# Side-chain swaps in a minibinder against a YbaK-domain protein

The target is a YbaK/aminoacyl-tRNA synthetase-associated domain-containing protein from Pseudomonadota.

Target sequence: MTDLDLFARLDALGLAHRTVAHDAAHTVEEAQALRGQLPGGHAKNLFLKDRKGGFWLVVAEENVRVDLTALEKHLGAPRLSFGTPEAMLAILGVTPGSVTPFTLANESAAGVRLVLDSGLLAFDPLNFHPLRNDRTTAIARADFLRFLEATGHVPALVDLAAVTAARAAAKGEAP

Starting binder: MSEVERYRIRFDSEDDFDDFGRKLWGLYNDFQDIIYMDIFYTDPSKDGGYYLYFMYTISGDVSEELKEKFLEELSELLEKR

The predicted pose of the binder on its target:
């Protein structure tokens, strides 16, 4: 699936979207400058594997700290580790640096378990790569949720900041 | 003109490879305001090893104290592998 195929899918669903071309960011300064030009929420996306052969996509607000141990316990999931580039291409249809929740439109991603940071949903619009890292697509928060529904993915909605903070507090109380 | 630091690390076991990758990402996550990092988790090599590649740059607009803290934690992580 290409970015053009994605845009055709969004159009067919009646979901407004707007895309900006840019250079891929390679430094903190470049990423910050880009985000300053694009109002709304921005995300980081983790493609993970579990020890039982499952795959997960975690869509988190860009500034939140994600504690994978706390997340595993919260979800009741097997131990999580990062998926390989080969698995990413086969399942999500993208290379490293281009992971985006829009990849869930691929048929090969039907079995991917979705974790969505509730902290990200404080923003409107939301900004994601359209399957390539030299573009950013803005979509209204409500339309993004309709997109996820249309792909058949029901997200586990998690307050990732709270989950991380709760484990941090518990460790401070443990001997 | 940020200087890019590059690493190639071999592990004999998948468990050590996965554990290091999680810890490395955790370190990046802790310092994401000042560090840009790419991590490549490869498939098992023909030689039976597991290779992790990563690269990072440090923001030029950061206190020396915070930069030194990151480098110190990275050094400790690399020593423990």
């Amino acid at each position: 699936m290409t970015d053009l195929d994605l845009f055709a899918r969004l159009d067919a669903l009646g979901l407004a979207h707007r895309t900006v071309a840019h250079d891929a960011a390679h430094t903190v300064e470049e990423a910050q400058a880009l985000r300053g030009q694009l109002p709304g929420g921005h995300a980081k996306n983790l493609f993970l594997k579990d020890r039982k052969g499952g795959f997960w996509l975690v869509v988190a607000e860009e500034n939140v700290r994600v504690d994978l141990t706390a997340l595993e316990k919260h979800l009741g999931a097997p131990r999580l580790s990062f998926g390989t580039p080969e698995a990413m291409l086969a399942i999500l249809g993208v290379t490293p640096g281009s992971v985006t929740p829009f990849t869930l439109a691929n048929e090969s991603a039907a079995g991917v378990r979705l974790v969505l940071d509730s902290g990200l949903l404080a923003f409107d619009p939301l900004n994601f790569h359209p399957l390539r890292n030299d573009r950013t697509t803005a979509i209204a928060r409500a339309d993004f949720l309709r997109f996820l529904e249309a792909t058949g993915h029901v997200p586990a909605l998690v307050d990732l900041a709270a989950v991380t903070a709760a484990r941090a507090a518990a460790k401070g109380e443990a001997p | 003109m940020s200087e890019v630091e590059r690493y190639r690390i071999r592990f004999d076991s998948e468990d050590d490879f996965d554990d290091f990758g999680r810890k490395l990402w955790g370190l990046y996550n802790d310092f994401q305001d000042i560090i840009y990092m790419d991590i490549f988790y490869t498939d098992p090599s023909k030689d039976g090893g597991y290779y992790l590649y990563f690269m990072y740059t440090i923001s030029g607009d950061v206190s020396e104290e915070l930069k030194e803290k990151f480098l110190e934690e990275l050094s400790e992580l690399l020593e423990k592998r």

All structures and effects on binding here are computed predictions, not measurements.

## R22K, D30S, S59G

In silico, these swaps should lower affinity. The binder's helical Arg22 packs against target Leu68 and Arg79, hydrogen-bonds to Thr69 and the Leu80 backbone, and forms a salt bridge with Glu72. Lysine keeps the bridge and backbone bond but loses the rest, probably because it lacks arginine's broad guanidinium group. Binder Gly59 also gives up serine's hydrogen bond to target Glu29, while position 30 stays peripheral.

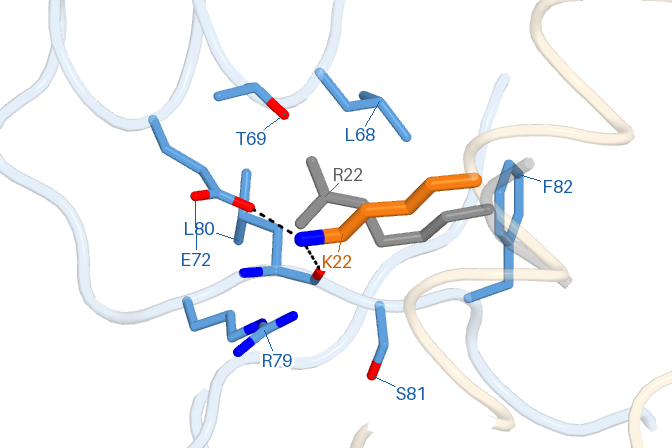
R22K near target Thr69, Glu72 and Leu80, with the old side chain gray, the new one orange and target residues blue. Here and below, any dashes link polar atoms that lie close in one sampled model; the discussion ignores those that don't recur across predictions.

## D15E, R22Y, Y41W

Once these swaps are made, the predicted interaction is undermined. Binder Tyr22 still packs on target Leu68, but offers Glu72 only a neutral hydrogen bond. Binder Glu15 drops aspartate's salt bridge to target Arg51, while Trp41 sits on target Phe82 as tyrosine did. Lost charge pairing is a plausible cost.

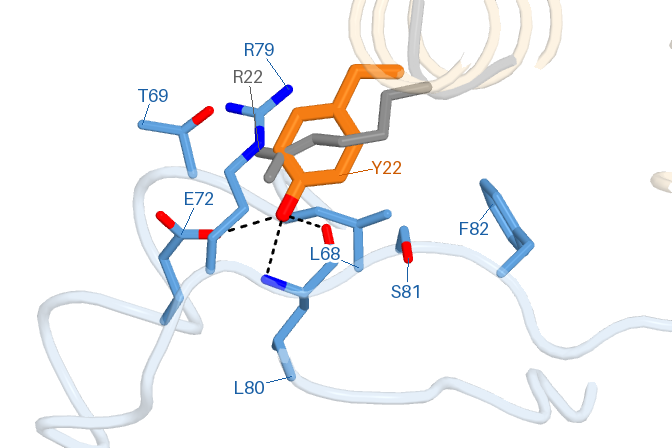
R22Y with target Leu68, Glu72, Arg79 and Leu80.

## D15G, D18S, S59N

This variant is predicted to reduce affinity sharply, and it has no reliable docked structure. Binder Asp15 and Asp18 pair with target Arg51 and Lys49, which glycine and serine cannot do by charge. Glycine may also loosen the helix, and the hydrogen bond from binder Ser59 is put at risk.

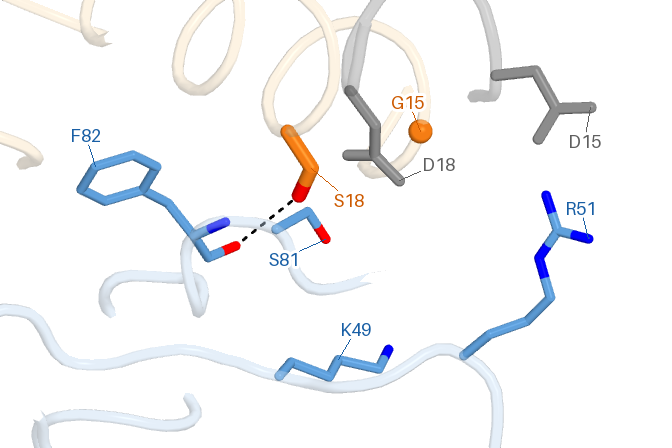
D18S and D15G near target Lys49, Arg51 and Ser81.

## E14Q, D15W, R22D

Modelled affinity should fall steeply with these swaps, and the binder's placement becomes uncertain. They remove the acids facing target Lys49 and Arg51 and put a negative charge where binder Arg22 met target Glu72. Repulsion there is a likely contributor.

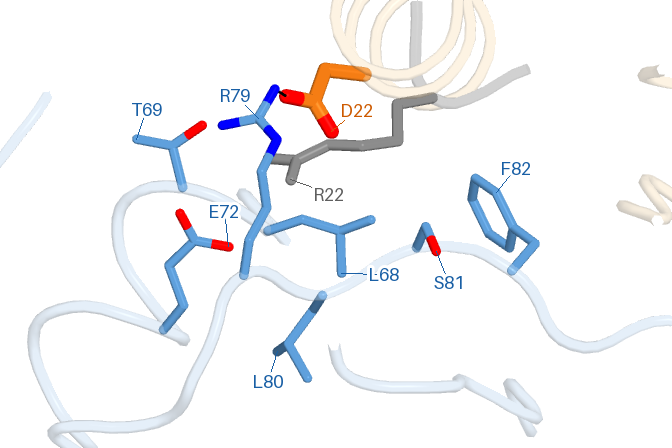
R22D with target Thr69, Glu72 and Arg79.

## F40E, D43A, S59T

With these swaps in place, the predicted interaction is badly weakened, leaving no trustworthy complex. Binder Phe40, on a strand, rests on target Pro96, a nonpolar contact that glutamate suits poorly. Binder Ala43 cannot repeat aspartate's hydrogen bond to target Thr84, and Thr59 adds a branch near target Glu29. Any of these could matter.

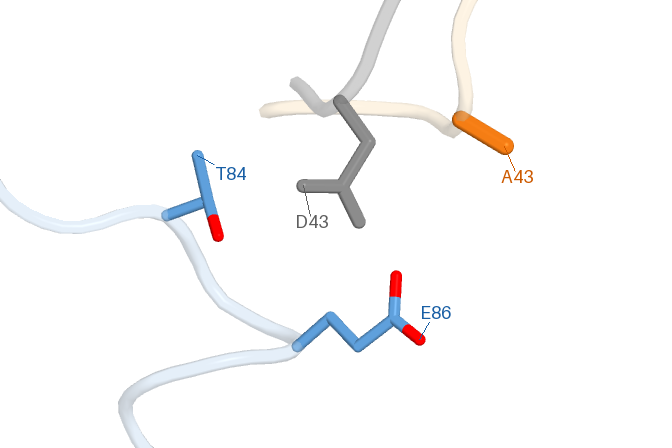
D43A, laid onto the earlier design's pose, beside target Thr84 and Glu86.

## D18N, D30E, Y41Q

This combination is strongly affinity-reducing in the prediction, with no dependable binding arrangement. Asn18 removes the binder charge facing target Lys49, and Gln41 removes the ring lying on target Phe82. Both seem likelier causes than lengthening binder Asp30, which only grazes target Arg65.

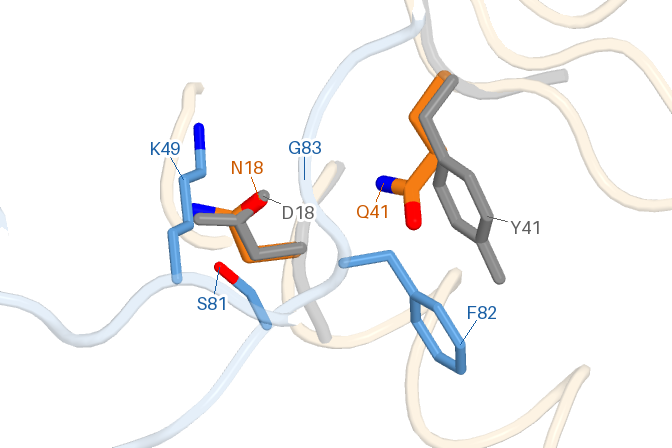
Y41Q and D18N near target Lys49, Ser81 and Phe82.

## Y28K, N29E, Q32M

In silico, these swaps should raise affinity. At binder position 29, glutamate turns asparagine's hydrogen bond with target Lys44 into a salt bridge and keeps the bond to the Val66 backbone. Binder Met32 trades glutamine's hydrogen bonds for packing on target Asn63 and Arg65. Position 28 makes no lasting contact either way.

A charge pair with packing beside it plausibly explains the gain, though no swap is isolated. All three carry forward into the best design so far.

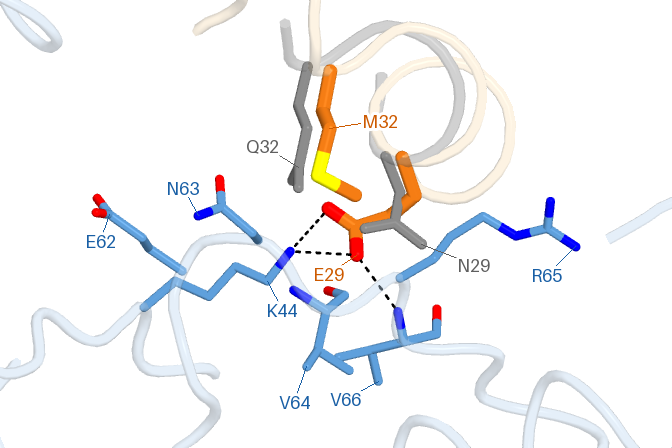
Q32M and N29E with target Lys44, Asn63, Arg65 and Val66.

## E14T, I34P, D61E

Once these swaps are made, modelled binding weakens. Binder Thr14 loses glutamate's salt bridge to target Lys49, and Glu61 brings a negative charge close to target Glu29. Binder Pro34 remains marginal, but nearby Tyr36 lets go of target Ala25, perhaps because proline reshapes the loop.

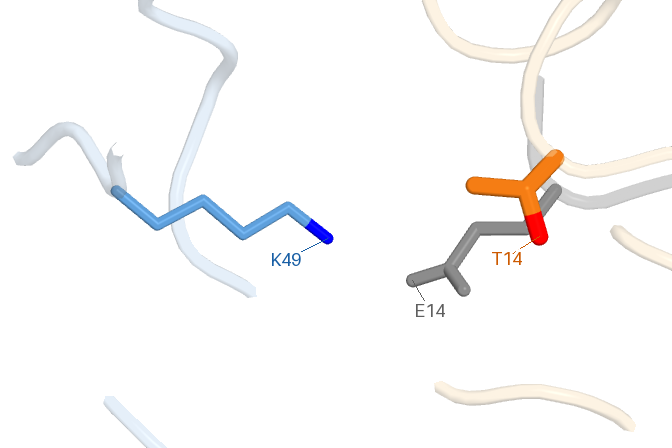
E14T beside target Lys49.

## G21W, D43S, T57V

For the modelled complex, this variant lowers affinity. Binder Trp21 gains packing that glycine lacked, against target Leu46, Leu48, Leu68, Ser81 and Phe82. Meanwhile, binder Ser43 bonds to target Glu86 but loses aspartate's Thr84 bond and its packing. Position 57 stays marginal. Filling more hydrophobic surface does not guarantee a better design.

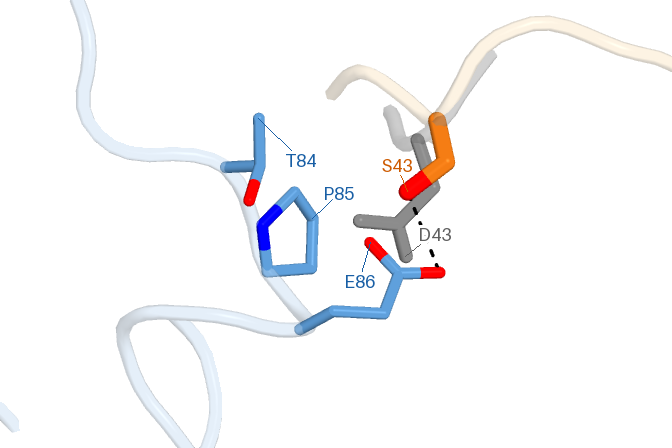
D43S with target Thr84, Pro85 and Glu86.

## D19Q, T42V, D43I

These swaps should lower computed affinity substantially. Binder Gln19 loses aspartate's salt bridge to target Arg79. Ile43, lacking a polar side chain, only brushes target Glu86 and abandons Thr84, while binder Val42 has little contact. Losing polar anchors in both helix and loop probably adds up.

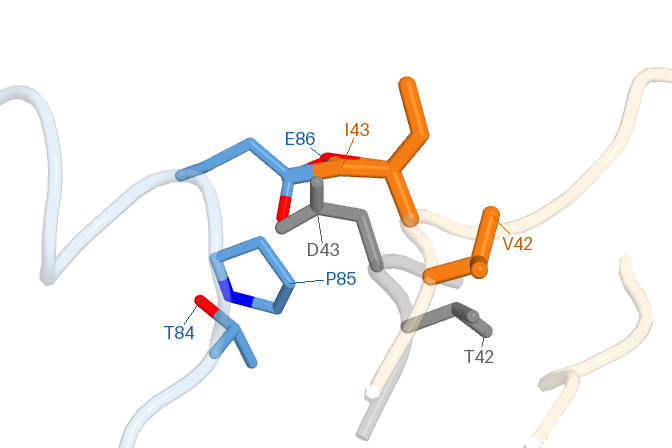
D43I and T42V near target Thr84, Pro85 and Glu86.

## W25F, T42P, D61N

With these swaps, the predicted interaction is strengthened. Binder Phe25 keeps tryptophan's packing on target Leu46, Leu68 and Phe82 and also reaches Val66, suggesting that the smaller ring fits this hydrophobic patch better.

Binder Pro42 and Asn61 hardly touch the target. Still, proline may stiffen the loop beside binder Phe40, which now packs on target Pro85 and Pro96, and Asn61 removes a negative charge near target Glu29. All three join the best design so far.

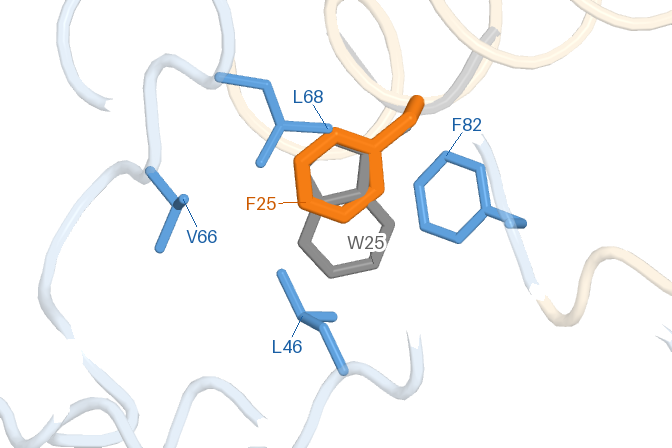
W25F with target Leu46, Val66, Leu68 and Phe82.

## S2P, E5Y, P44K

This variant is predicted to enhance affinity. Binder Pro2 packs on target Thr27, where serine made no stable contact, and binder Thr57 gains a hydrogen bond to the target's His26 backbone. Binder positions 5 and 44 have no steady contact before or after, so the contacts do not explain their role.

The gain comes despite losing the bridge from binder Glu14 to target Lys49. All three swaps are kept.

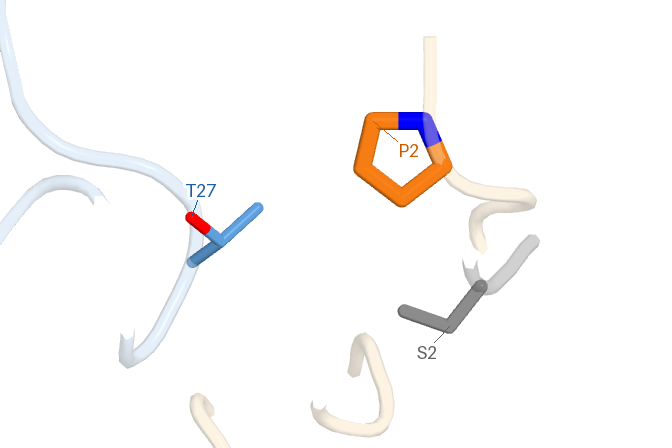
S2P beside target Thr27.

## R10E, D43T, G60K

In silico, these swaps should reduce affinity. Binder Thr43 keeps the packing on target Thr84 and Glu86 and removes a like-charge pairing with the latter. Binder Lys60 keeps glycine's backbone bond to target Glu29, and position 10 stays off the interface. Some salt bridges even return elsewhere, so the contacts do not explain this loss.

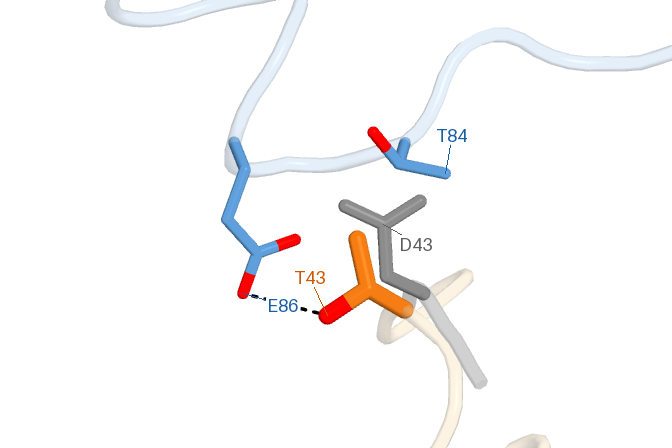
D43T with target Thr84 and Glu86.

## E29K, Y41M, D43I

Once these swaps are made, the predicted interaction is severely undermined, and no convincing complex emerges. Binder Lys29 would face target Lys44, turning attraction into likely repulsion. The binder also loses the ring on target Phe82 and the polar side chain beside Thr84.

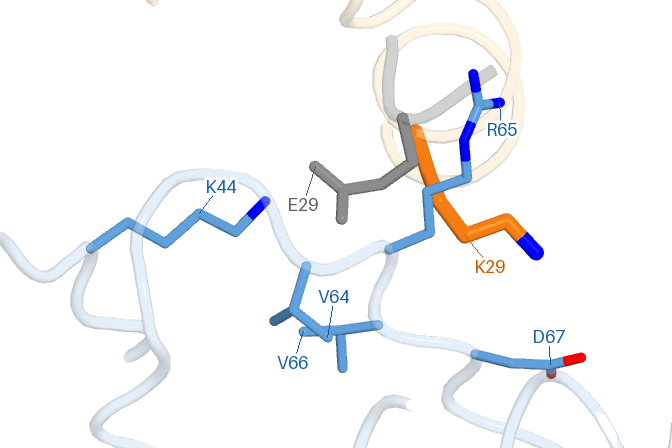
E29K near target Lys44, Arg65 and Val66.

## D18E, E29H, M32T

This variant greatly reduces modelled affinity. Binder Glu18 gains a bridge to target Arg79 and a hydrogen bond to Ser81. However, binder His29 loses the links to target Lys44 and the Val66 backbone, shifting toward Asn63, and the shorter Thr32 gives up methionine's packing. Binder Phe25 also leaves target Val66 and Leu68. These central losses apparently outweigh the gain.

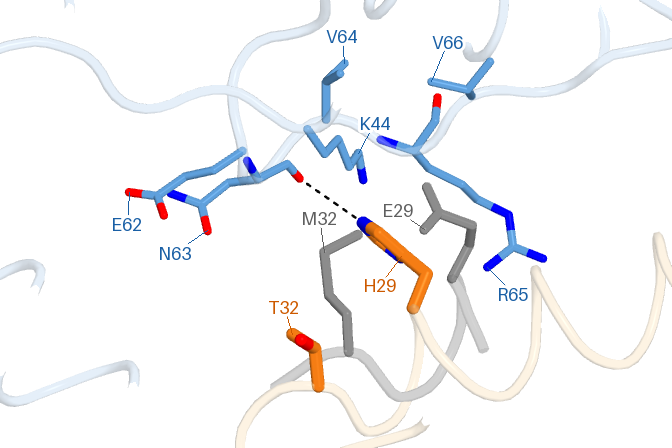
E29H and M32T with target Lys44, Asn63, Arg65 and Val66.

## E14T, R22L, Y36F

Computed affinity should drop with these swaps. Binder Leu22 packs on target Phe82 but gives up arginine's polar network with Thr69, Glu72 and Leu80. Binder Phe36 keeps the ring packing but has no hydroxyl to bond with the target's Ala25 backbone. Binder Glu14 is already marginal, so the other swaps are likelier causes.

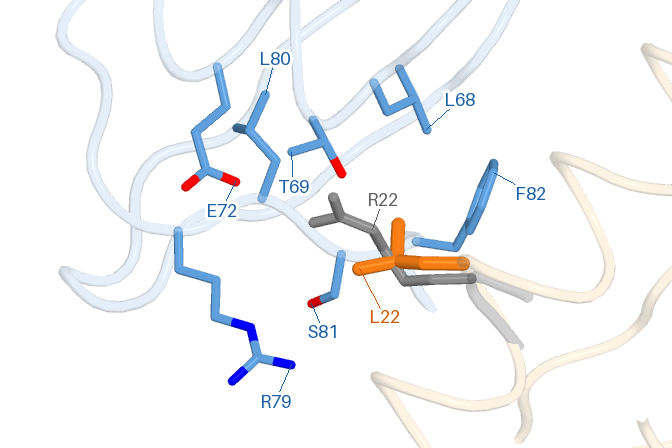
R22L with target Thr69, Glu72, Leu80 and Phe82.

## G21W, G26W, E29D

With these swaps, predicted binding is much weaker. Binder Asp29 preserves both the bridge to target Lys44 and the Val66 backbone bond. Binder Trp21 adds packing on target Leu68 and Phe82, and Trp26 on Arg65, Val66, Asp67 and Thr164. Contacts alone do not explain so large a drop, though bulky rings replacing glycines may disturb how the helix sits.

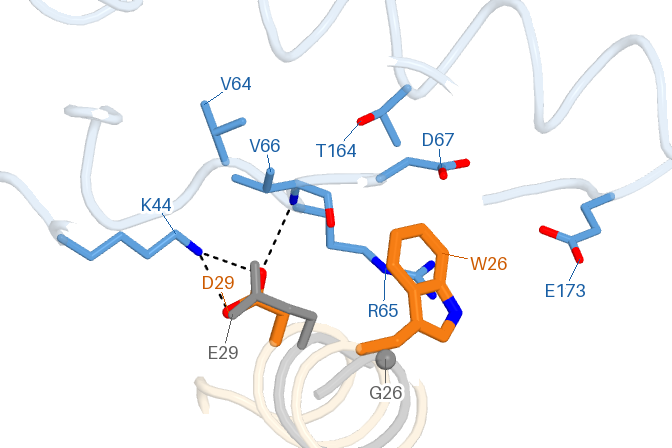
E29D and G26W near target Lys44, Arg65, Asp67 and Thr164.

## E29K, Y36F, G60D

This variant is heavily affinity-reducing in the prediction and yields no credible docking. Binder Lys29 again confronts target Lys44, Phe36 lacks the hydroxyl for the target's Ala25 backbone, and Asp60 puts an acid near target Glu29. Repulsion at both charged sites is plausible.

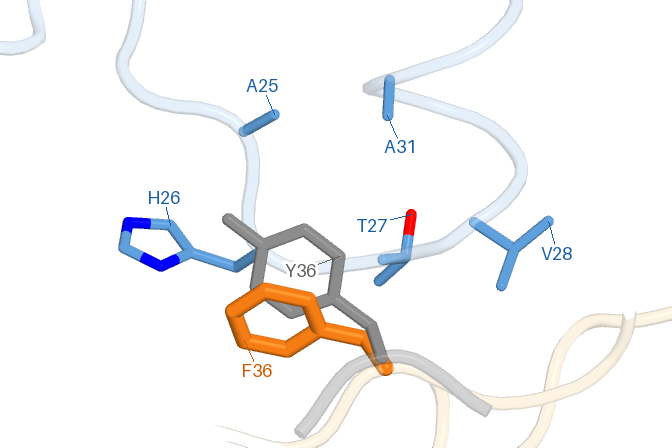
Y36F, laid onto the earlier design's pose, with target Ala25, His26 and Thr27.

## What this target wants from a binder

The best design overall carries S2P, E5Y, W25F, Y28K, N29E, Q32M, T42P, P44K and D61N. It is predicted to bind far better than the start, with a confidently modelled interface.

Final binder: MPEVYRYRIRFDSEDDFDDFGRKLFGLKEDFMDIIYMDIFYPDKSKDGGYYLYFMYTISGNVSEELKEKFLEELSELLEKR

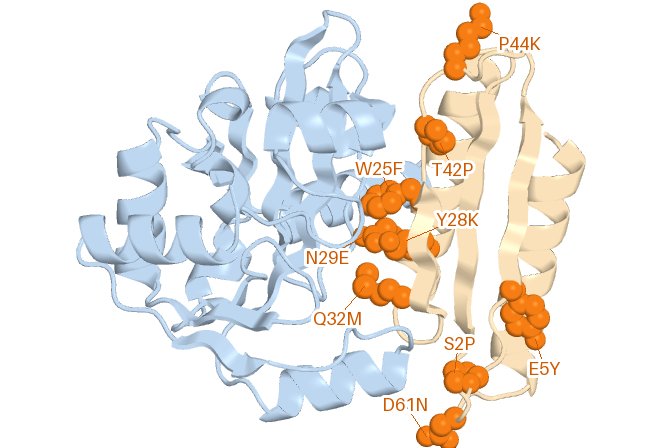
The final complex, with the target pale blue, the binder pale orange and side chains that differ from the start as orange spheres.

Every variant combines swaps, so single-position preferences are inferences. On the binder's helix, the predictions favor Arg22 for target Thr69, Glu72 and Leu80, Phe25 for the hydrophobic patch around target Leu46 and Phe82, and Glu29 for target Lys44. Beside them, binder Asp30 pairs with target Arg65, against which Met32 also packs.

Around this core, they favor binder Tyr36, Pro2 and Thr57 along target Ala25 to Thr27, and aromatic rings at 40 and 41 for target Pro96 and Phe82. They also favor keeping binder Asp43 near target Thr84, despite the like charge of neighboring Glu86, and Ser59 and Gly60 for hydrogen bonds to target Glu29.

The predictions argue against a positive charge at binder position 29, replacing Arg22, tryptophan in place of the helix glycines, and acids in the loop facing target Glu29. Removing binder acids at 14, 15, 18 or 19 also accompanies losses, although their salt bridges do not persist in the final design.